# A nanobody against a Hyphomicrobiales polyketide cyclase/dehydrase

The binder covers a helical stretch near the C-terminus of a polyketide cyclase/dehydrase from Hyphomicrobiales, along with neighboring loops. All structures and binding effects here come from computation, and none has been measured.

Target: MTTIVETTRIAERPDALWHEIGRFGAVGEWHPLLDKVESEGEREGCRRTAEAKDGSRQTERLFETDAEQHFYRYGIESTTMPVRDYVAEFKVQDNHDGTSTVVWLAEFQPEADEPKATEAIRDFLRTGLNNLAAVHGK

Starting nanobody: EVQLVESGGGLVQAGGSLRLFCAASGFTLSNTEVAWLRQAPGKRREWVALILSSDSTYYADSVKDRFTISRDNAKNTVSLQMNSLKPEDTAIYFCARQTDDNEILWGQGTQVTVSS

Predicted starting complex, target first:
């Protein structure tokens, strides 16, 4: 099992930031590597289909969302990547000083010695968080 | 000590071209992820172009096929070639990269104004 955690600090209050980025379907609005994201809705059990600019596709199911603690958890139902048992959490943490830390965690099993999949997932999480920090900074 | 400086902005007529430069001092841009963003008056900042450490490039839909981001490691710069400019491209343009401390390093920006 592989665990990846990426974080970034953003100079916005957690509730304001969550309002902008905390919807399950919102990832396509802020992630520069995604081409199209369509979501069935924002309730637990809904799916989103994410199409990356490189042509890869994922279908993901929302397991849990918590607007008070500012997180959602999801997993992959289908993917073009050679991984299995992929689960993730997207969270906005309160730093208690008017700023937030966004935490994006992924856990998965790489298939058949595929270290490129691990690197691609890490890069995907990092690049998304870098863009959030750049757009929402100051 | 470490800084990014944008340059190359100015006034241009619609349909014209500009090339922006992002120069780094105190550190190298090679093998780094660098983004261009822009902010028009009264609007939120939006990303424009991205070059990854692998030199793969990505663009916002509004500028795709008109703008080109590239890196020059010998000069320690990243540039943004902007063609077929429209009045909607009027904004302050910034380059940004992540520092070793997981902070975003910004330049002061360069103004681009596209007249109709």
């Amino acid at each position: 099992m592989t665990t990846i955690v990426e974080t970034t600090r953003i100079a916005e209050r957690p509730d304001a930031l969550w309002h902008e980025i905390g919807r399950f379907g919102a990832v396509g609005e802020w992630h520069p590597l995604l081409d199209k994201v369509e979501s069935e809705g924002e309730r637990e059990g809904c799916r989103r289909t994410a199409e990356a600019k490189d042509g890869s596709r994922q279908t993901e199911r929302l397991f849990e969302t918590d607007a008070e603690q500012h997180f959602y958890r999801y997993g992959i139902e289908s993917t073009t990547m050679p991984v299995r048992d992929y689960v993730a959490e997207f969270k906005v943490q309160d730093n208690h000083d008017g700023t937030s830390t966004v935490v994006w965690l992924a856990e998965f099993q790489p298939e058949a010695d595929e270290p490129k999949a691990t690197e691609a997932i890490r890069d995907f999480l990092r690049t998304g968080l870098n863009n959030l920090a750049a757009v929402h900074g100051k | 000590e470490v800084q990014l400086v944008e340059s190359g902005g100015g006034l241009v007529q619609a349909g014209g071209s500009l090339r922006l430069f992002c120069a780094a001092s105190g550190f190298t841009l090679s093998n780094t992820e660098v983004a261009w963003l822009r902010q028009a008056p009264g609007k939120r900042r939006e990303w424009v172009a991205l070059i990854l450490s692998s030199d793969s490039t990505y663009y916002a839909d509004s500028v795709k096929d008109r703008f080109t981001i590239s890196r020059d490691n010998a000069k320690n710069t990243v540039s943004l070639q902007m063609n077929s400019l429209k009045p909607e491209d009027t904004a302050i343009y910034f380059c940004a990269r992540q520092t070793d401390d997981n902070e975003i390093l910004w330049g002061q920006g360069t103004q681009v104004t596209v007249s109709s």

Numbering is sequential along each chain, with no antibody scheme applied. At the start, binder E33 and Q98 hydrogen-bond to the target helix at R126, T127 and N130, while binder L37, I104 and W106 cover target A133 and A134. Binder W47, L50 and Y58 lie against target loop residues P32, L33 and K53, and binder R44 forms a salt bridge with target E20.

## CDR2 beside the target's proline

For the binder carrying L50->I and D55->G, predicted association is favored over the starting design. Binder I50 rests against target P32 as the leucine did, position 55 has no steady contact either way, and binder R44 loses a hydrogen bond to target H136. These contacts do not explain the gain, and neither edit can be credited alone. Both enter the running best.

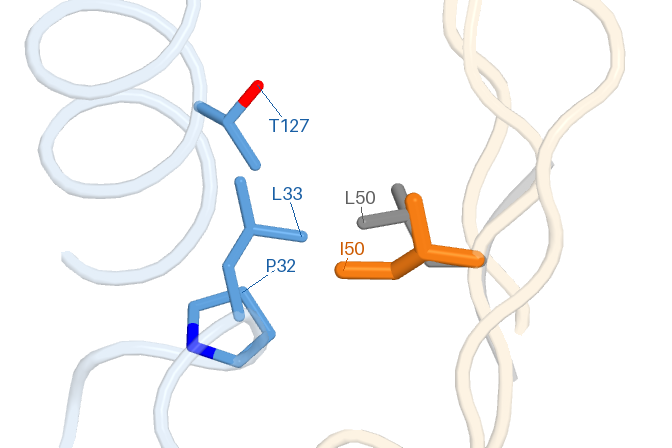
L50->I near target P32, L33 and T127, with the old side chain gray, the new one orange and target residues blue. Dashes in these pictures mark polar contacts in a single prediction; only those that persist from model to model count as bonds in the text.

## CDR3 between helix and strand

With Q98->R in CDR3, the prediction is an improvement on the running best. The glutamine lay against target R126 and N130, hydrogen-bonding to the latter. Arginine gives up R126, keeps N130 and adds a hydrogen bond to the backbone of target T7. Its reach from helix to strand may help, and the edit is carried forward.

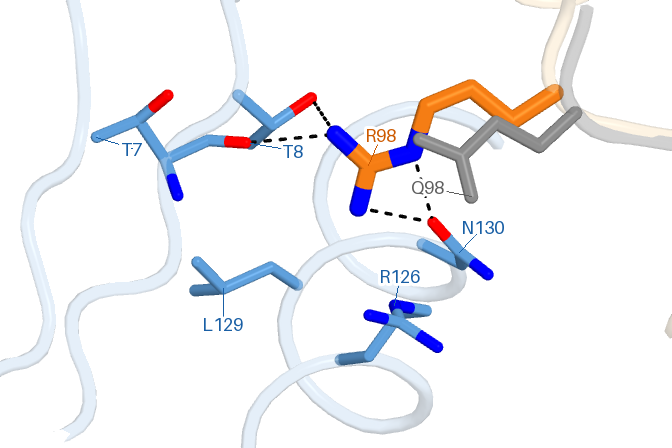
Q98->R among target T7, T8, R126 and N130.

Modelling R98->S suggests essentially unchanged binding. Serine retains only the hydrogen bond to target N130, but binder N102 now touches and hydrogen-bonds to target R126, which may compensate. The arginine's reach is evidently dispensable, though R98 stays.

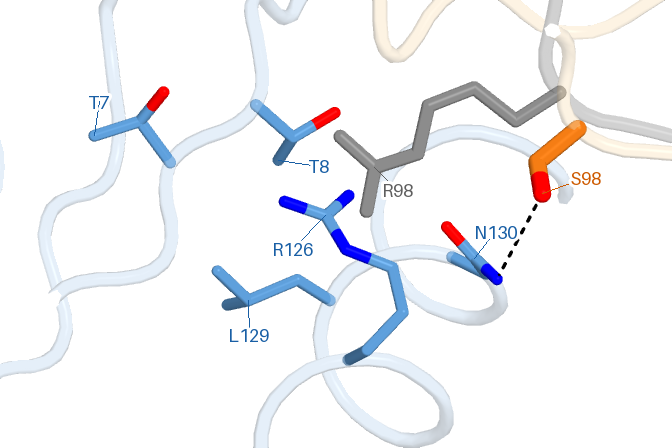
R98->S among target T7, T8, R126 and N130.

Taken on its own, N102->G appears binding-neutral in the prediction. This CDR3 asparagine only grazes target T7, T8 and R9, and glycine still grazes the last two, so little is lost. N102 stays.

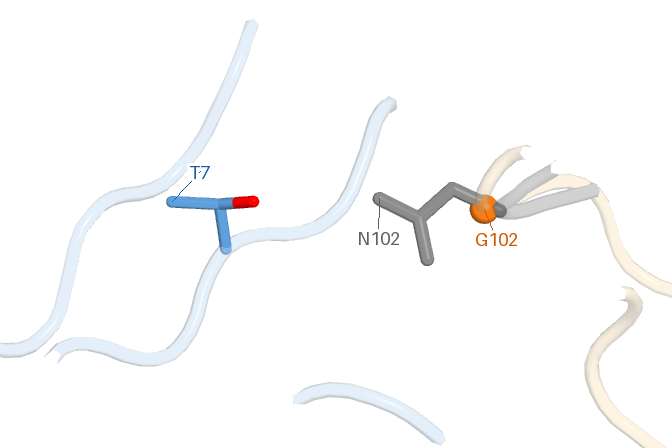
N102->G beside target T7.

Combining R98->Q with N102->G is predicted to make a looser binder than the running best. Glutamine keeps target N130 and trades the T7 backbone bond for one to T8, which the G102 backbone also bonds; binder W47 loses target K53. Since the glycine alone was neutral, undoing the earlier arginine gain is the likelier cause.

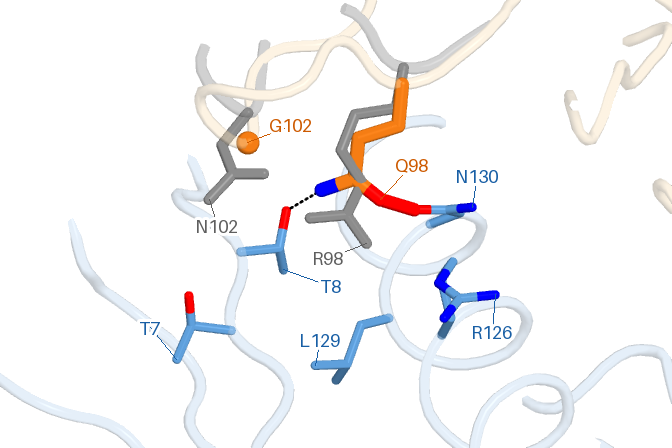
R98->Q and N102->G with target T7, T8, R126 and N130.

With R98->I and I104->W, predicted association is strongly disfavored. The binder cannot be placed reliably, so there are no new contacts to read. Isoleucine cannot make the arginine's hydrogen bonds to target T7 and N130, and tryptophan may be too bulky where I104 meets target A133. Either could be responsible.

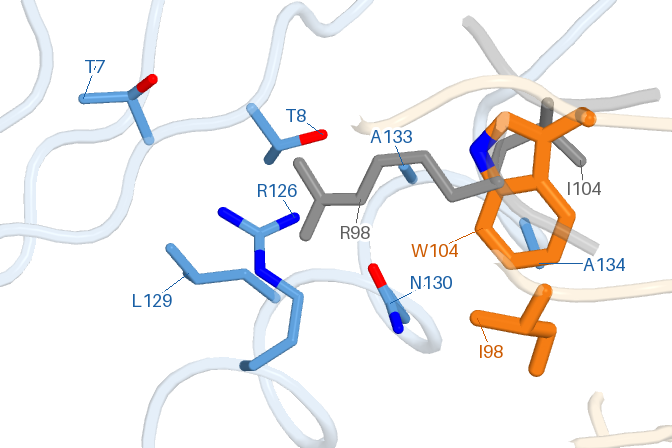
R98->I and I104->W with target T7, N130, A133 and A134.

## CDR2 across the loops and helix

The pair Y58->W and Y59->F gives a large predicted regression. Binder W58 keeps the tyrosine's contacts with target L33 and K53 and adds D54, while position 59 only brushes K53 with either ring. The contacts leave the loss unexplained; a larger footprint need not mean a better fit.

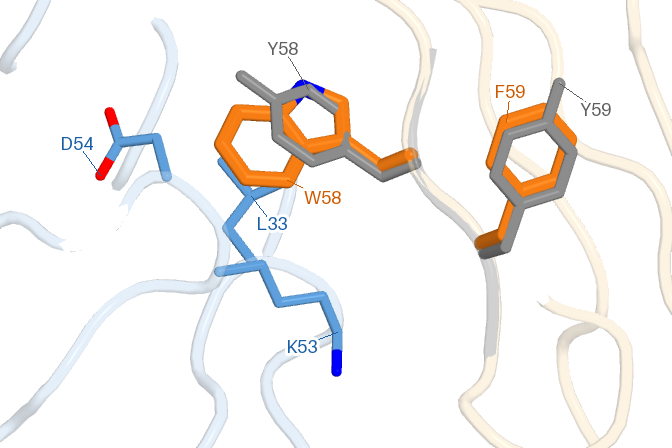
Y58->W and Y59->F near target L33, K53 and D54.

Modelling L52->F suggests much poorer binding. The CDR2 leucine just reaches target T127, whereas phenylalanine presses against L33, D123 and T127, and binder W47 loses target N131. I suspect the ring wedges between loop and helix and disturbs how the binder sits.

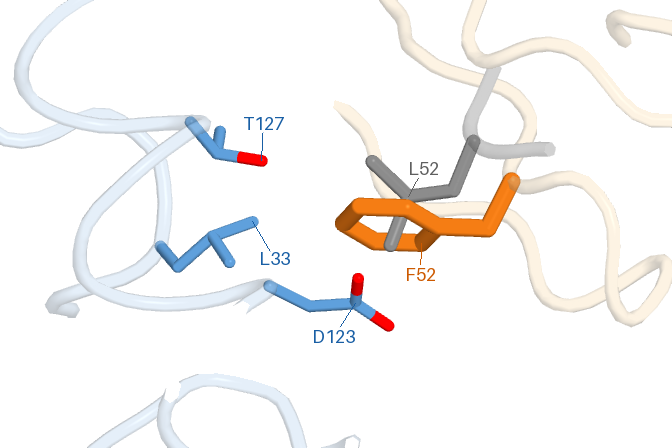
L52->F among target L33, D123 and T127.

Taken together, I50->N and Y59->E appear to disfavor binding strongly in the prediction. Isoleucine sat snugly on target P32; asparagine only skims P32, L33 and T127. Glutamate at 59 stays as marginal to target K53 as tyrosine was, forming no salt bridge. Losing nonpolar cover over the proline is a plausible cause, but neither edit is isolated.

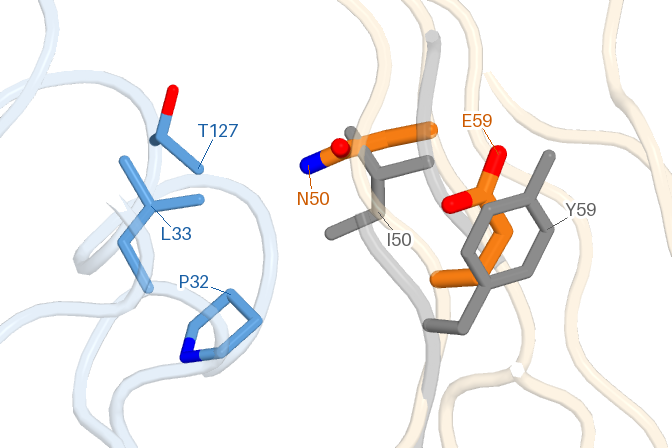
I50->N and Y59->E, shown with target P32, L33 and T127.

## The far end of CDR3

I104->T is expected to make a looser binder than the running best. Isoleucine covers target A133, while the smaller, more polar threonine hardly meets A133 or A134. Binder W106 gains contact with target K138, apparently too little to replace that hydrophobic fit.

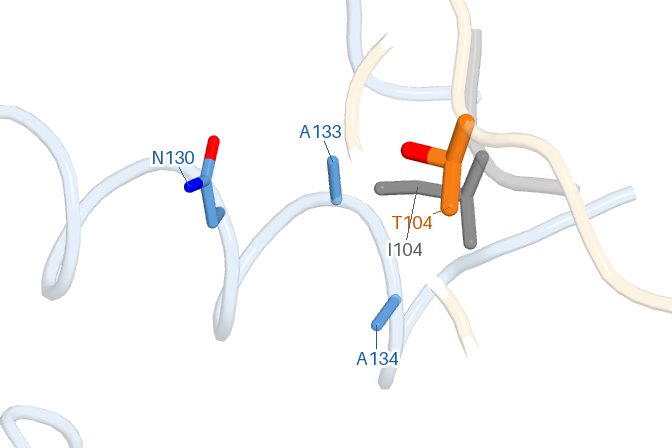
I104->T over target N130, A133 and A134.

For the binder carrying E103->D, predicted association is on par with the running best. Glutamate is at the fringe of target R9, and aspartate forms a salt bridge with it, while binder R44 loses contact with target V135. An exposed ion pair may gain little over separate hydration, and the edit is not kept.

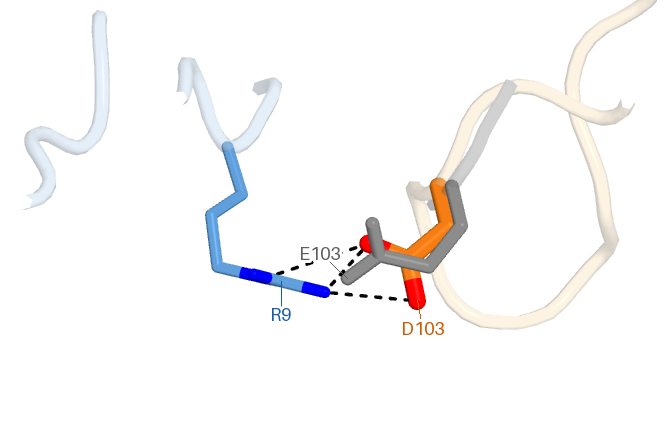
E103->D beside target R9.

With E103->W, the prediction is an improvement on the running best. Where glutamate merely brushed target R9, the indole lies against R9, I10, A11 and T99. The backbone of binder N102 also gains hydrogen bonds to target T8 and the R9 backbone. The ring probably buries surface and holds CDR3 against the strand, and it is carried forward.

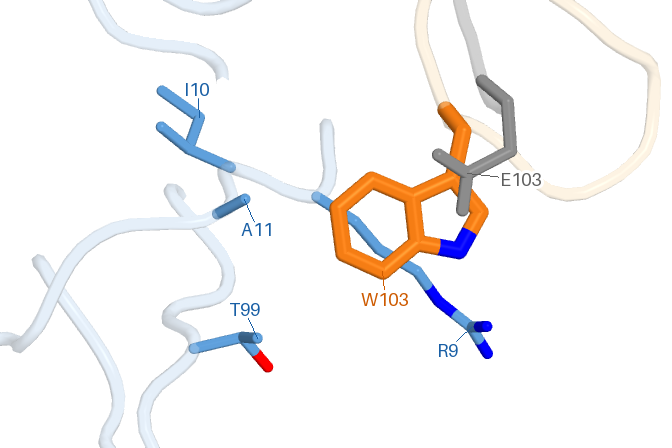
E103->W against target R9, I10, A11 and T99.

## The central helix and its flanks

Modelling R98->Q in this background suggests unchanged binding. The arginine now contacts target T8, R126 and N130 and hydrogen-bonds to N130 and the T7 backbone, but sits close to the positive charge of R126. Glutamine keeps the T7 bond, loses N130 and hydrogen-bonds to R126, while binder N102 settles against T7. Relieved repulsion, or support from binder W103, may explain why arginine's earlier advantage disappears. R98 stays.

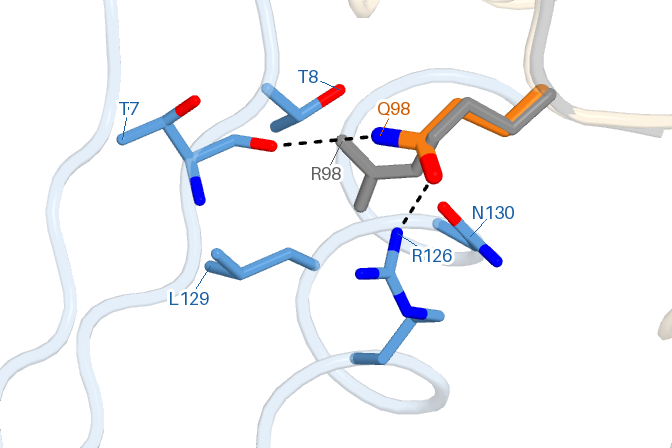
R98->Q among target T7, T8, R126 and N130.

Together, E33->N and R98->L appear strongly unfavorable for predicted binding. No dependable binding orientation emerges. Binder E33, in CDR1, hydrogen-bonded to target T127 and N130, and R98 shared N130. Shortening and neutralizing one while making the other nonpolar could dismantle this network, though their separate effects are unknown.

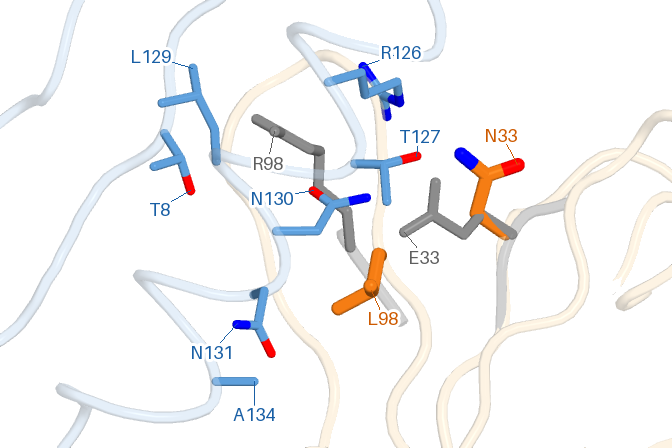
R98->L and E33->N, laid onto the earlier design's pose, near target R126, T127 and N130.

Y58->G with N102->G is expected to make a far looser binder. Glycine at 58 abandons the tyrosine's contacts with target L33 and K53. G102 preserves the backbone bonds to target T8 and R9 but loses the bond to T7. The missing ring is the likelier cause, although N102->G was neutral only before binder W103 arrived.

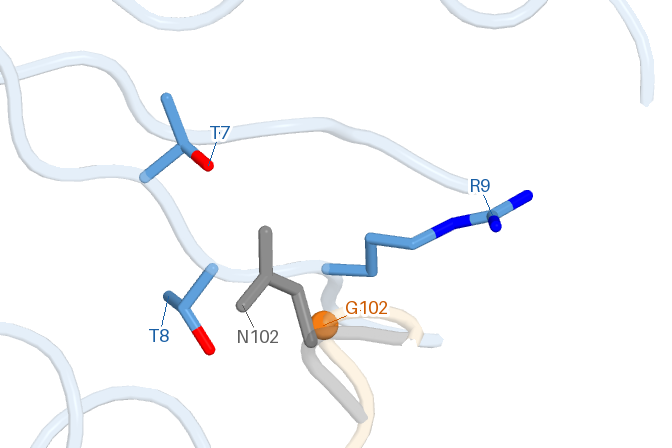
N102->G beside target T7, T8 and R9.

For the binder carrying L52->S and D101->K, predicted association is strongly disfavored. The complex has no trustworthy arrangement. Binder L52 had come to rest against target D123, and D101 lay at the edge of target R9. Serine may leave a gap and lysine may repel the arginine, but the two effects cannot be separated.

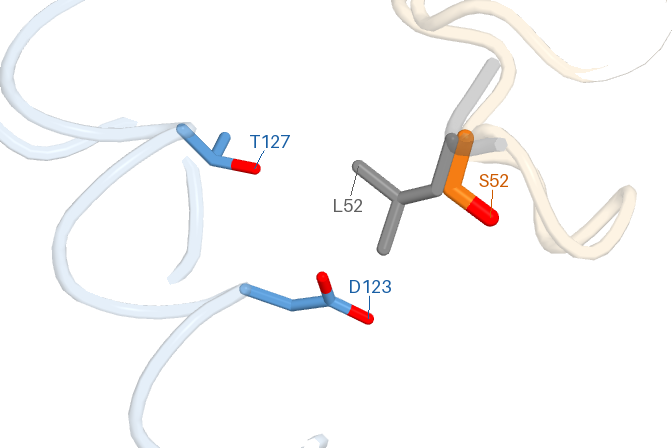
L52->S near target D123 and T127.

## What this surface wants

The overall best carries L50->I, D55->G, Q98->R and E103->W. It is predicted to bind far better than the start, with a confidently modelled interface.

Final nanobody: EVQLVESGGGLVQAGGSLRLFCAASGFTLSNTEVAWLRQAPGKRREWVAIILSSGSTYYADSVKDRFTISRDNAKNTVSLQMNSLKPEDTAIYFCARRTDDNWILWGQGTQVTVSS

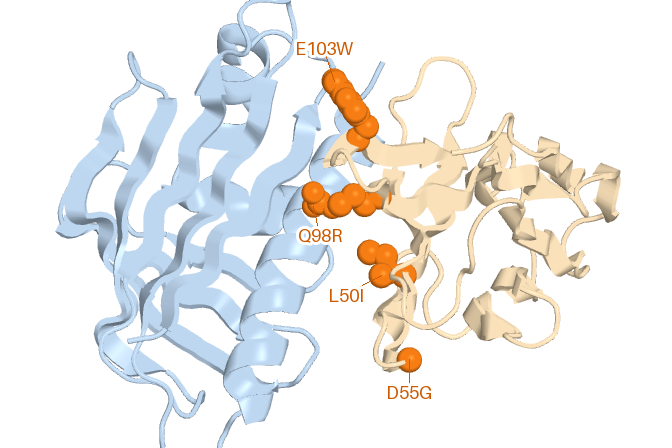
The final complex, target pale blue and binder pale orange, with side chains that differ from the start as orange spheres.

The predictions favor hydrogen-bonding side chains facing the target helix around T127 and N130. Binder E33 supplies one, and position 98 accepts arginine, serine or, alongside W103, glutamine. Both variants with a nonpolar residue at 98 fare badly, though each has a second edit. At the target strand, they favor a broad aromatic at binder 103 over an acid, with the backbone of 102 bonding alongside.

Around that center they favor close nonpolar fits: binder I50 on target P32, L52 by D123, Y58 across L33 and K53, and I104 over A133 and A134. Binder L37, R44, R45, W47 and W106 provide framework contacts whose importance is untested. The clearest things to avoid are phenylalanine at 52 and threonine at 104. Paired edits also caution against polar residues at 50 or 52, extra bulk at 104, and glycine or tryptophan at 58.